Antibody Fv variants against a Helicobacter BspA family leucine-rich repeat surface protein

The starting design was an antibody Fv modelled against a BspA family leucine-rich repeat surface protein from Helicobacter, with its binding loops gathered around one loop of the target. Nothing was measured in a lab: structures and outcomes alike came from computational prediction.

Target sequence, possibly one domain of the protein: MKHKPTNVFELKELVRNEKINLGDIDTSNVGSFGLLFQNSTRKDFSGIETWDTSNVTYMVGTFSGAKHFNQDISS

Starting design: VH: QITLKESGPTLVKPTQTLTLTCTFSGFSFSKGGGSISWIRQPPGKALEWLASINSNDKKYNNPSLKSRLTVTKDTSKNQVVLTMTNMDPVDTATYYCARRQITLLAPKYFDVWGQGTLVTVSS VL: DIQMTQSPSSLSTSVGDRVTITCRASQGIRDVLAWYQQKPGKAPKLLIYAATSLESGVASRFSGSGSGTDFTFTISSLQPEDVATYFCQQRQGNLFTFGQGTKLEIK

Predicted complex (target, then binder):
Amino acid sequence: MKHKPTNVFELKELVRNEKINLGDIDTSNVGSFGLLFQNSTRKDFSGIETWDTSNVTYMVGTFSGAKHFNQDISS
Amino acid sequence: QITLKESGPTLVKPTQTLTLTCTFSGFSFSKGGGSISWIRQPPGKALEWLASINSNDKKYNNPSLKSRLTVTKDTSKNQVVLTMTNMDPVDTATYYCARRQITLLAPKYFDVWGQGTLVTVSS
Amino acid sequence: DIQMTQSPSSLSTSVGDRVTITCRASQGIRDVLAWYQQKPGKAPKLLIYAATSLESGVASRFSGSGSGTDFTFTISSLQPEDVATYFCQQRQGNLFTFGQGTKLEIK
Repeated sequence: MKHKPTNVFELKELVRNEKINLGDIDTSNVGSFGLLFQNSTRKDFSGIETWDTSNVTYMVGTFSGAKHFNQDISS
Repeated sequence: QITLKESGPTLVKPTQTLTLTCTFSGFSFSKGGGSISWIRQPPGKALEWLASINSNDKKYNNPSLKSRLTVTKDTSKNQVVLTMTNMDPVDTATYYCARRQITLLAPKYFDVWGQGTLVTVSS
Repeated sequence: DIQMTQSPSSLSTSVGDRVTITCRASQGIRDVLAWYQQKPGKAPKLLIYAATSLESGVASRFSGSGSGTDFTFTISSLQPEDVATYFCQQRQGNLFTFGQGTKLEIK
């Protein structure tokens, strides 16, 4: 894991950079995913299935307006 | 089908260290996204969460018992081990292990429980 | 620490009756709350998560409501097999607190 954000704002900056593989992000210390991918143009969401979301308690609008998100990421 | 089973001693003397093993099947930590927790229930009383270990080896202990608890895993054996030091008669309880998923869309609550094992602490 | 206060501590009622059990959190927990059923000598069973969502395979007579600090669990029409202790559980990330439980009996 190259990136270890501690809040949703740091995580947002990372996921907006489409050159960063989502699988290189350690999400285990992030408690909110509010608006995380809002209006995102990201096309490649591979690696998101590896995220530890155990500390997440708020996810309102995580994918709101995300044009290319494939919701087949649960288990 | 996911199953969990607790094993270990049923009788422990005061001041001794308790070691309990949770053996699980039907899921694997090598695939990620899982968490095993230890939860106890004194006879006729409320459940108390003790400790958790996630598939990425992150560990969490109940702050009120932090110094007494160690949780470890052996991914190759599908086992999680709880060690609790300095046992006292008030620690007499049924000890459960329980699973929760921690992936993006999972509910993140205890959806599978072991049957529990009664541990009595008595001289 | 977040404390969960559950009421009543016990309840005795008749088959077919509506049952209501409450949990109050010592501070706001949004909807991060679950309800469990525990029959005598058995492990707990998850009924409701995220305050209102029914776990797969759970009968529709069970429901949950509330957010913030005040939460309600309801059995719309009590059945004989519902004799159990019911308790709530909050989650603050990877930290968990359980209510003390409500013992439900049939008259």

Numbering runs sequentially along each chain, not by an antibody scheme. At the centre of the interface, CDR-H3 lay against target T53, which hydrogen-bonded to heavy-chain K108 and to the backbone of heavy-chain I102 and T103. Heavy-chain L104 reached into a mostly hydrophobic patch nearby. In CDR-H2, heavy-chain N54, N56 and K58 hydrogen-bonded to target S54, D52 and S28, respectively. Light-chain R91, N94 and R30 met the target loop between S54 and Y58.

The first candidate, heavy-chain L104I, ranked higher than the start and became the working design. The leucine in CDR-H3 had touched target F33, I48, T53, M59, F63 and I73. Isoleucine gave up target M59 and I73, kept the rest and added target W51, while heavy-chain N54 gained a hydrogen bond to target D52. The two side chains are equal in size, but isoleucine branches closer to the backbone, so the gain probably came from shape.

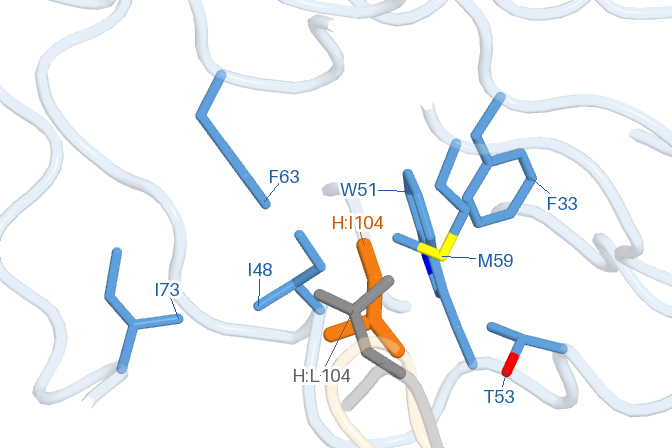
Heavy-chain L104I, with the old side chain in gray, the new one in orange, and target residues including F33, I48, W51 and F63 in blue. Here and below, any dashes link polar atoms that lie close in one sampled model; only those that persist from model to model count as bonds in the text.

Heavy-chain I102N ranked far lower than the working design and was dropped. The isoleucine had rested against target D52 and S54 while its backbone bonded to target T53. With asparagine, the Fv could not be placed reliably on the target. A nonpolar side chain may have helped to position and shelter those backbone bonds in a way that a polar amide could not.

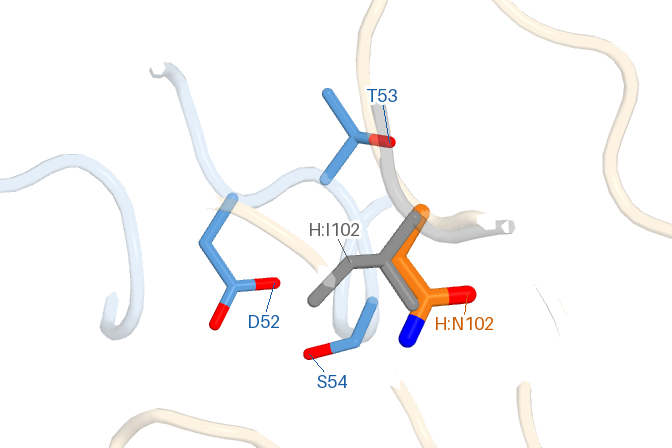
Heavy-chain I102N beside target D52, T53 and S54.

Phenylalanine at the same position, heavy-chain I102F, also ranked far lower and was set aside. The isoleucine's contacts along target D52 to S54 gave way to an uncertain arrangement of the complex. Hydrophobic character alone was apparently not enough, and a broad, rigid ring may have been hard to fit so near the target backbone.

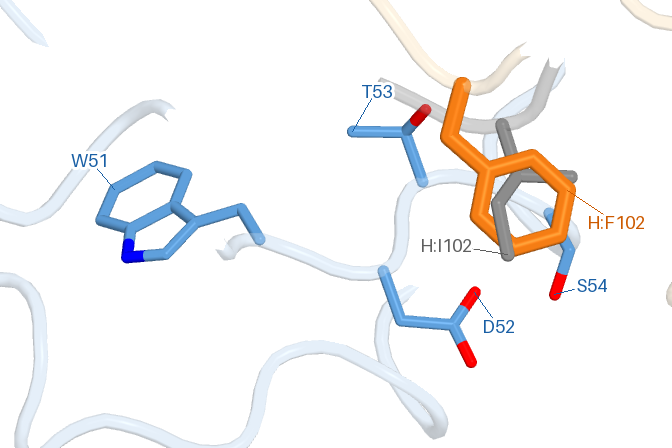
Heavy-chain I102F with target W51, D52, T53 and S54.

The candidate carrying heavy-chain I102H ranked far lower, so isoleucine stayed. No dependable structure emerged to show what became of the packing against target D52 and S54. Histidine is both ring-shaped and polar, and it may have combined the drawbacks of the previous two replacements.

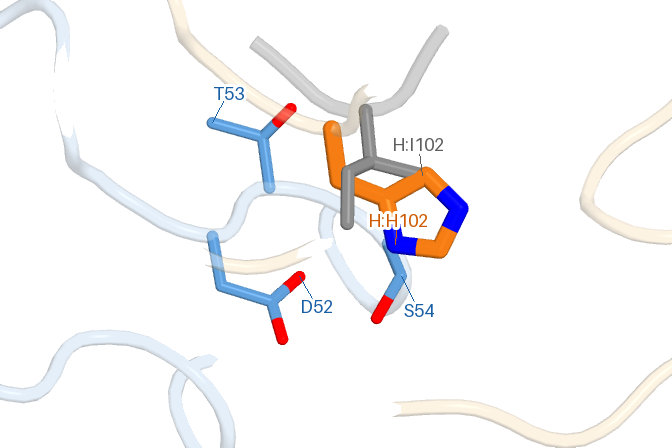
Heavy-chain I102H next to target D52, T53 and S54.

Heavy-chain R100T, also in CDR-H3, ranked far lower and was not kept. The arginine had only grazed target S54, yet without it the prediction did not settle on a convincing complex. So slight a contact does not explain the loss. The long, charged side chain may have supported the shape of the antibody's own loop.

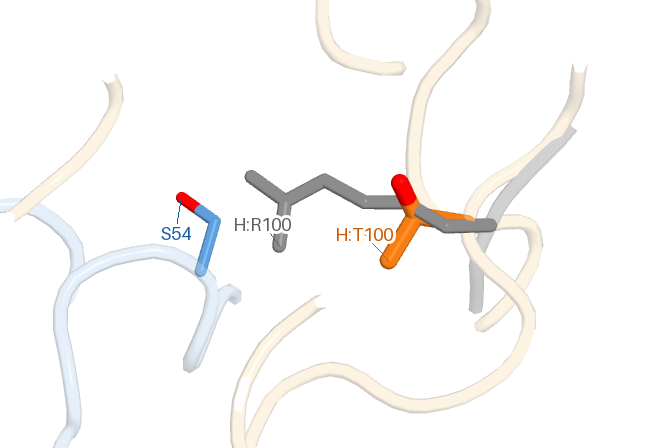
Heavy-chain R100T near target S54, with the variant laid onto the earlier design's pose.

In CDR-H2, heavy-chain N56K ranked lower and was discarded. The asparagine had lain against target D52 and hydrogen-bonded to it. Lysine might seem a natural partner for an aspartate, but it instead touched target M1 and bonded to the backbone of target T50. The short amide probably suited the distance to target D52 better than the longer, charged side chain did.

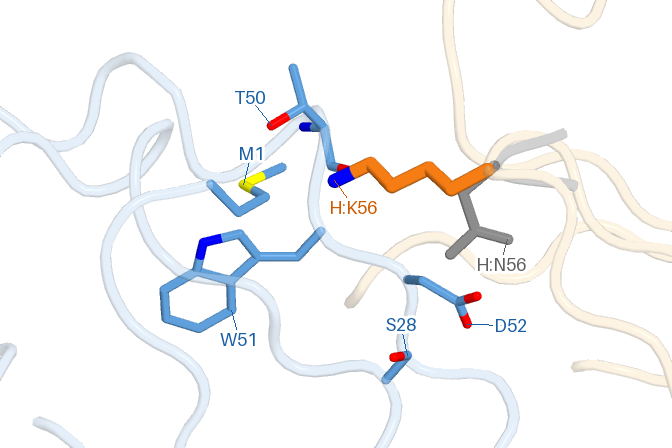
Heavy-chain N56K among target M1, S28, T50, W51 and D52.

With heavy-chain I104N, the design ranked far lower, and the isoleucine was retained. That residue had been nestled among target F33, I48, W51, T53 and F63, whereas the asparagine variant had no trustworthy placement. Burying an amide costs it its hydrogen bonds to water, and this largely nonpolar patch likely offered little in return.

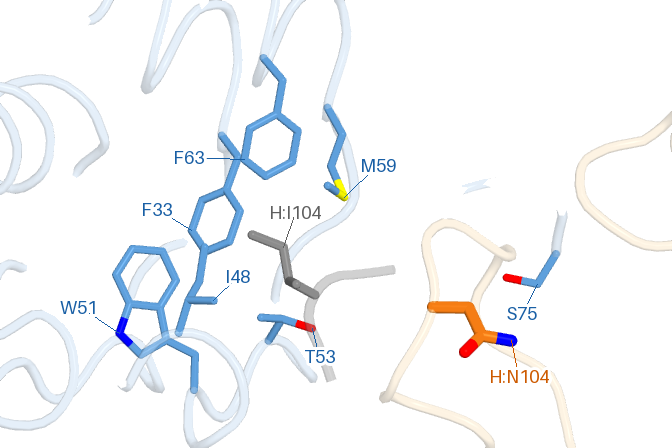
Heavy-chain I104N laid onto the earlier design's pose, with target residues including F33, I48, W51 and F63.

Light-chain R91L ranked far lower and went no further. From CDR-L3, the arginine had hydrogen-bonded to the backbone of target S54 and V56. After the mutation, the position of the Fv was uncertain. Arginine can donate hydrogen bonds to several backbone carbonyls at once and a leucine side chain can donate none, so the change plausibly removed an anchor for the light chain.

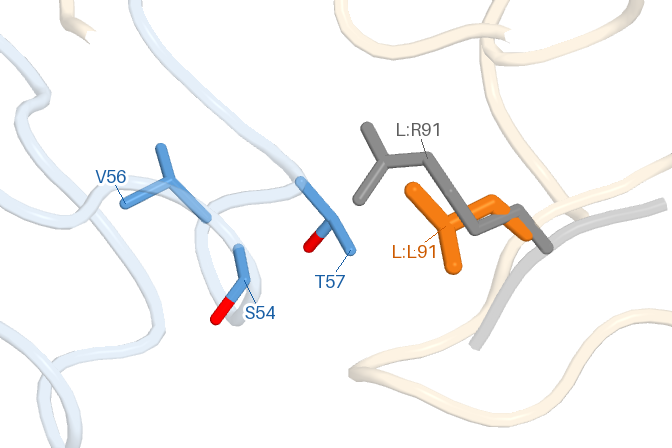
Light-chain R91L with target S54, V56 and T57.

Light-chain R30Y ranked about level with the working design, which stayed as it was. In that design the CDR-L1 arginine only brushed target T57, and tyrosine found no lasting contact with the target. Little was lost or gained, as might be expected of a position at the rim of the interface.

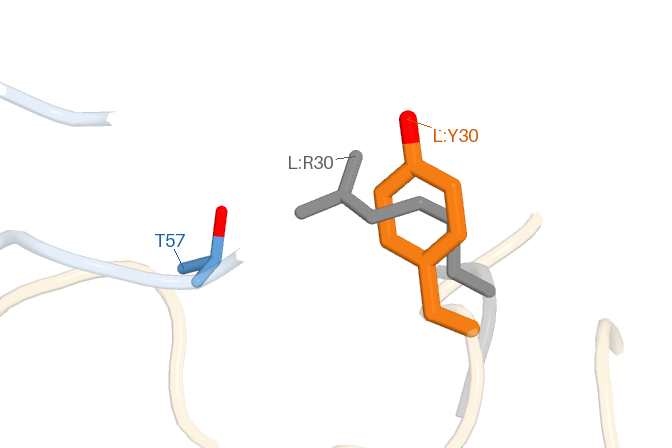
Light-chain R30Y near target T57.

Heavy-chain G33P ranked higher and joined heavy-chain L104I in the working design. The glycine in CDR-H1 had made no consistent contact, while proline lay against target T50 and W51. The added nonpolar surface could account for the gain. Proline also restricts the backbone far more than glycine does and may have steadied the loop.

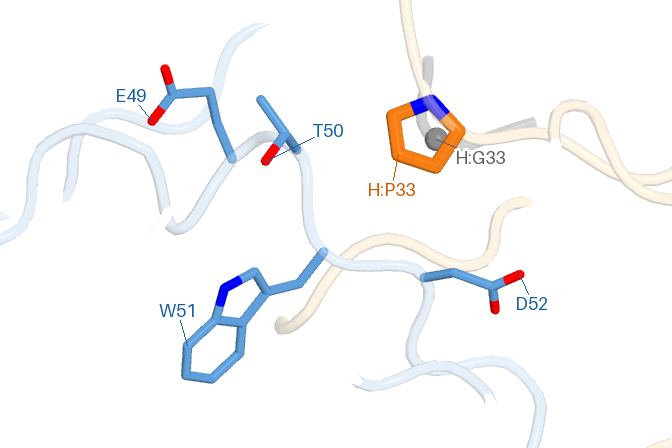
Heavy-chain G33P beside target E49, T50, W51 and D52.

Heavy-chain I102F was tried again on this new background, where it ranked lower and was not adopted. This time the complex could be modelled: the ring contacted target D52, T53 and S54, the backbone bonds to target T53 survived, and heavy-chain P33 gained contact with target D52. However, heavy-chain K58 lost its packing against target S28, heavy-chain K108 its hydrogen bond to target T53, and light-chain R30 a bond it had by then formed to the backbone of target T57. Making room for the ring seems to have disturbed contacts across the interface.

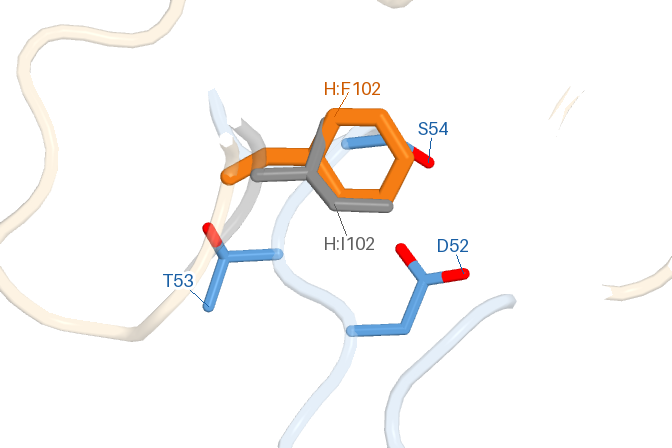
Heavy-chain I102F alongside target D52, T53 and S54.

The candidate with heavy-chain P33M ranked higher and became the working design. Methionine exchanged the proline's contacts with target T50 and W51 for packing against target D52, which heavy-chain I102 no longer touched. Proline's rigidity was therefore not essential. A longer, flexible, nonpolar side chain may simply have fitted this surface better, although the exchange of contacts does not by itself explain the gain.

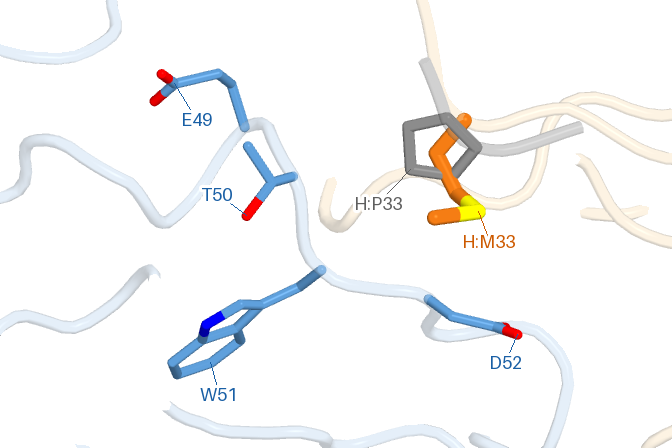
Heavy-chain P33M with target E49, T50, W51 and D52.

Heavy-chain M33K ranked lower, leaving methionine in place. Lysine lost the packing against target D52 and made only glancing contact with target E49, while heavy-chain I102 resumed its contact with target D52. As at heavy-chain position 56, a positive charge near acidic residues brought no net benefit. The charged tip probably preferred water to the surface that methionine had covered.

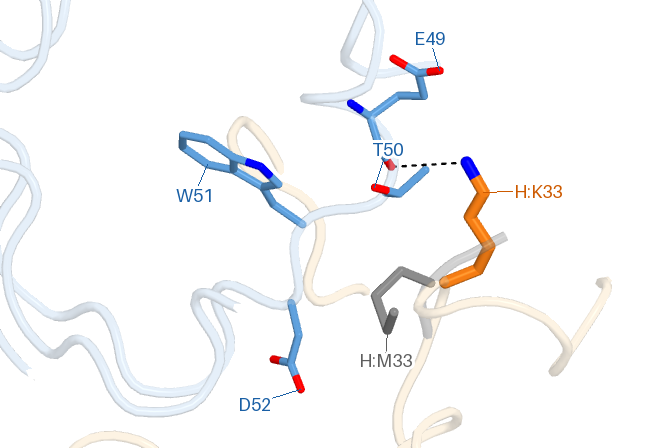
Heavy-chain M33K near target E49, T50, W51 and D52.

In CDR-L1, light-chain V32N ranked higher and was carried into the working design. Valine had simply leaned on target T57. Asparagine kept that contact and added a hydrogen bond to the same residue's backbone, while light-chain R30 lost its hydrogen bonds to target T57. A short amide already lying against the threonine may have been a better partner for it than a long, mobile arginine.

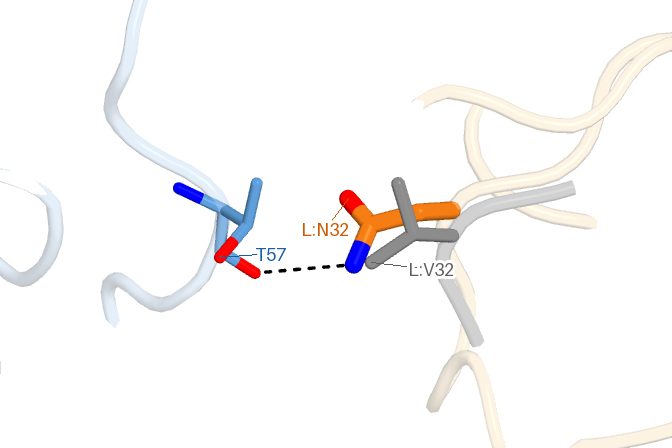
Light-chain V32N beside target T57.

Heavy-chain I104W ranked far lower and was rejected. Tryptophan kept the isoleucine's contacts with target F33, I48, W51 and F63 and extended to target M59, T62 and I73. It lost target T53, however, and heavy-chain N54 lost its hydrogen bond to target D52. The large ring system covered more of the patch, but probably at the cost of shifting the antibody against the central target loop.

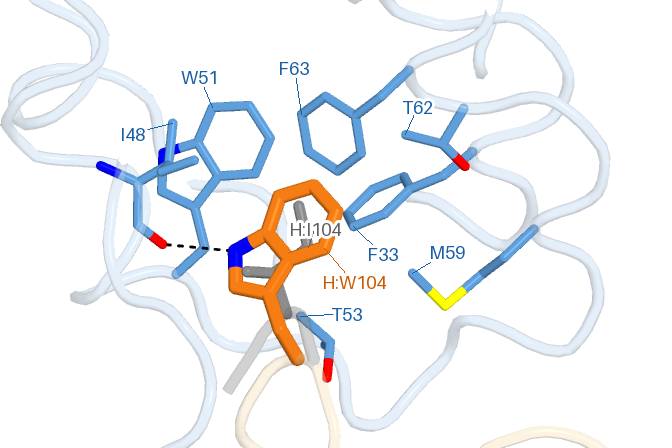
Heavy-chain I104W among target F33, I48, W51, T53, M59, T62 and F63.

The mutation heavy-chain I102L ranked far lower, and the working design was unchanged. Locally, leucine did what isoleucine had done, keeping the backbone bonds to target T53 and the packing against target S54. The losses appeared in CDR-H2, where heavy-chain N54 no longer hydrogen-bonded to target D52 or S54, nor heavy-chain K58 to target S28. Isoleucine's branch next to the backbone, which every replacement tried here lacked, may have helped hold the neighbouring loops in register.

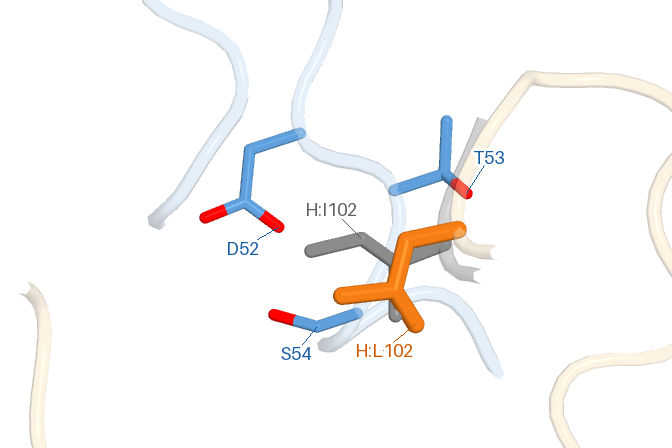
Heavy-chain I102L with target D52, T53 and S54.

Heavy-chain R100N ranked far lower and was not carried forward. As with threonine, replacing an arginine that scarcely reached target S54 left the complex without a reliable structure. The contacts again offer no explanation, but the same result from two short, neutral residues suggests that arginine's length or charge mattered within the antibody.

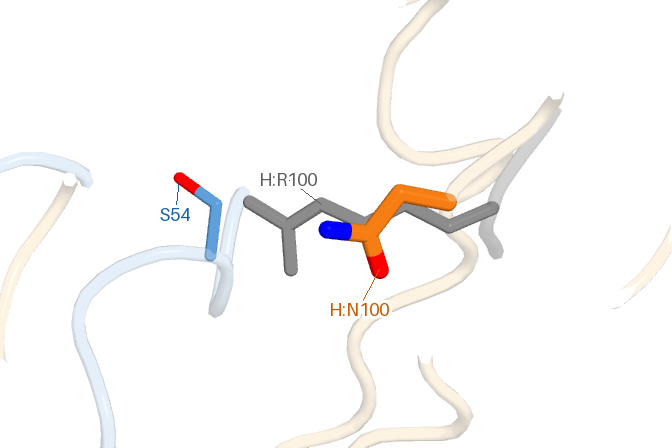
Heavy-chain R100N laid onto the earlier design's pose, near target S54.

The best design overall carried heavy-chain L104I, heavy-chain G33M (by way of proline) and light-chain V32N. It ranked far higher than the start, and its interface was predicted with confidence.

Final design: VH: QITLKESGPTLVKPTQTLTLTCTFSGFSFSKGMGSISWIRQPPGKALEWLASINSNDKKYNNPSLKSRLTVTKDTSKNQVVLTMTNMDPVDTATYYCARRQITILAPKYFDVWGQGTLVTVSS VL: DIQMTQSPSSLSTSVGDRVTITCRASQGIRDNLAWYQQKPGKAPKLLIYAATSLESGVASRFSGSGSGTDFTFTISSLQPEDVATYFCQQRQGNLFTFGQGTKLEIK

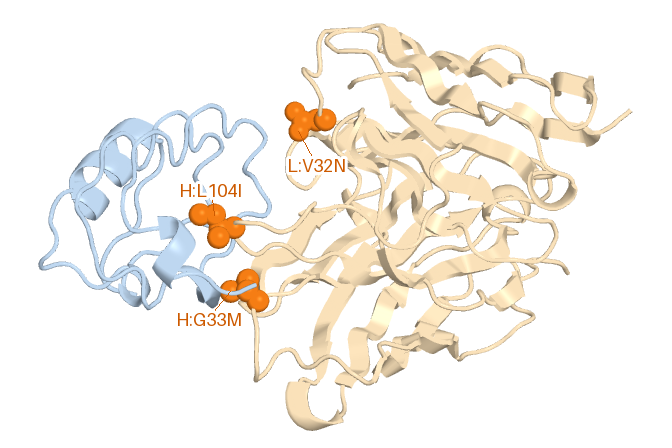
The whole final complex, with the target in pale blue, the binder in pale orange and the side chains that differ from the start as orange spheres.

The predictions favored a binder that hydrogen-bonded along the target loop from D52 to T57 and filled the adjacent hydrophobic patch with a side chain of moderate size. CDR-H3 carried the centre. Isoleucine was preferred at heavy-chain 104, against target F33, I48, W51 and F63, and at heavy-chain 102, whose backbone joined heavy-chain T103 and K108 in holding target T53. Arginine was favored at heavy-chain 100 despite its minimal contact, and methionine at heavy-chain 33, against target D52.

Around that centre, the predictions favored polar side chains of the right reach: asparagine at heavy-chain 56 for target D52, asparagine at light-chain 32 for the backbone of target T57, and arginine at light-chain 91 for the backbone of target S54 and V56. Heavy-chain N54, K58, T103, L105 and K108 and light-chain N94 all made contacts but were never varied, and light-chain 30 tolerated tyrosine when it was tried. The changes to avoid, by these predictions, were asparagine or tryptophan at heavy-chain 104, lysine at heavy-chain 33 or 56, loss of the arginine at heavy-chain 100 or light-chain 91, and replacement of heavy-chain I102, even by leucine.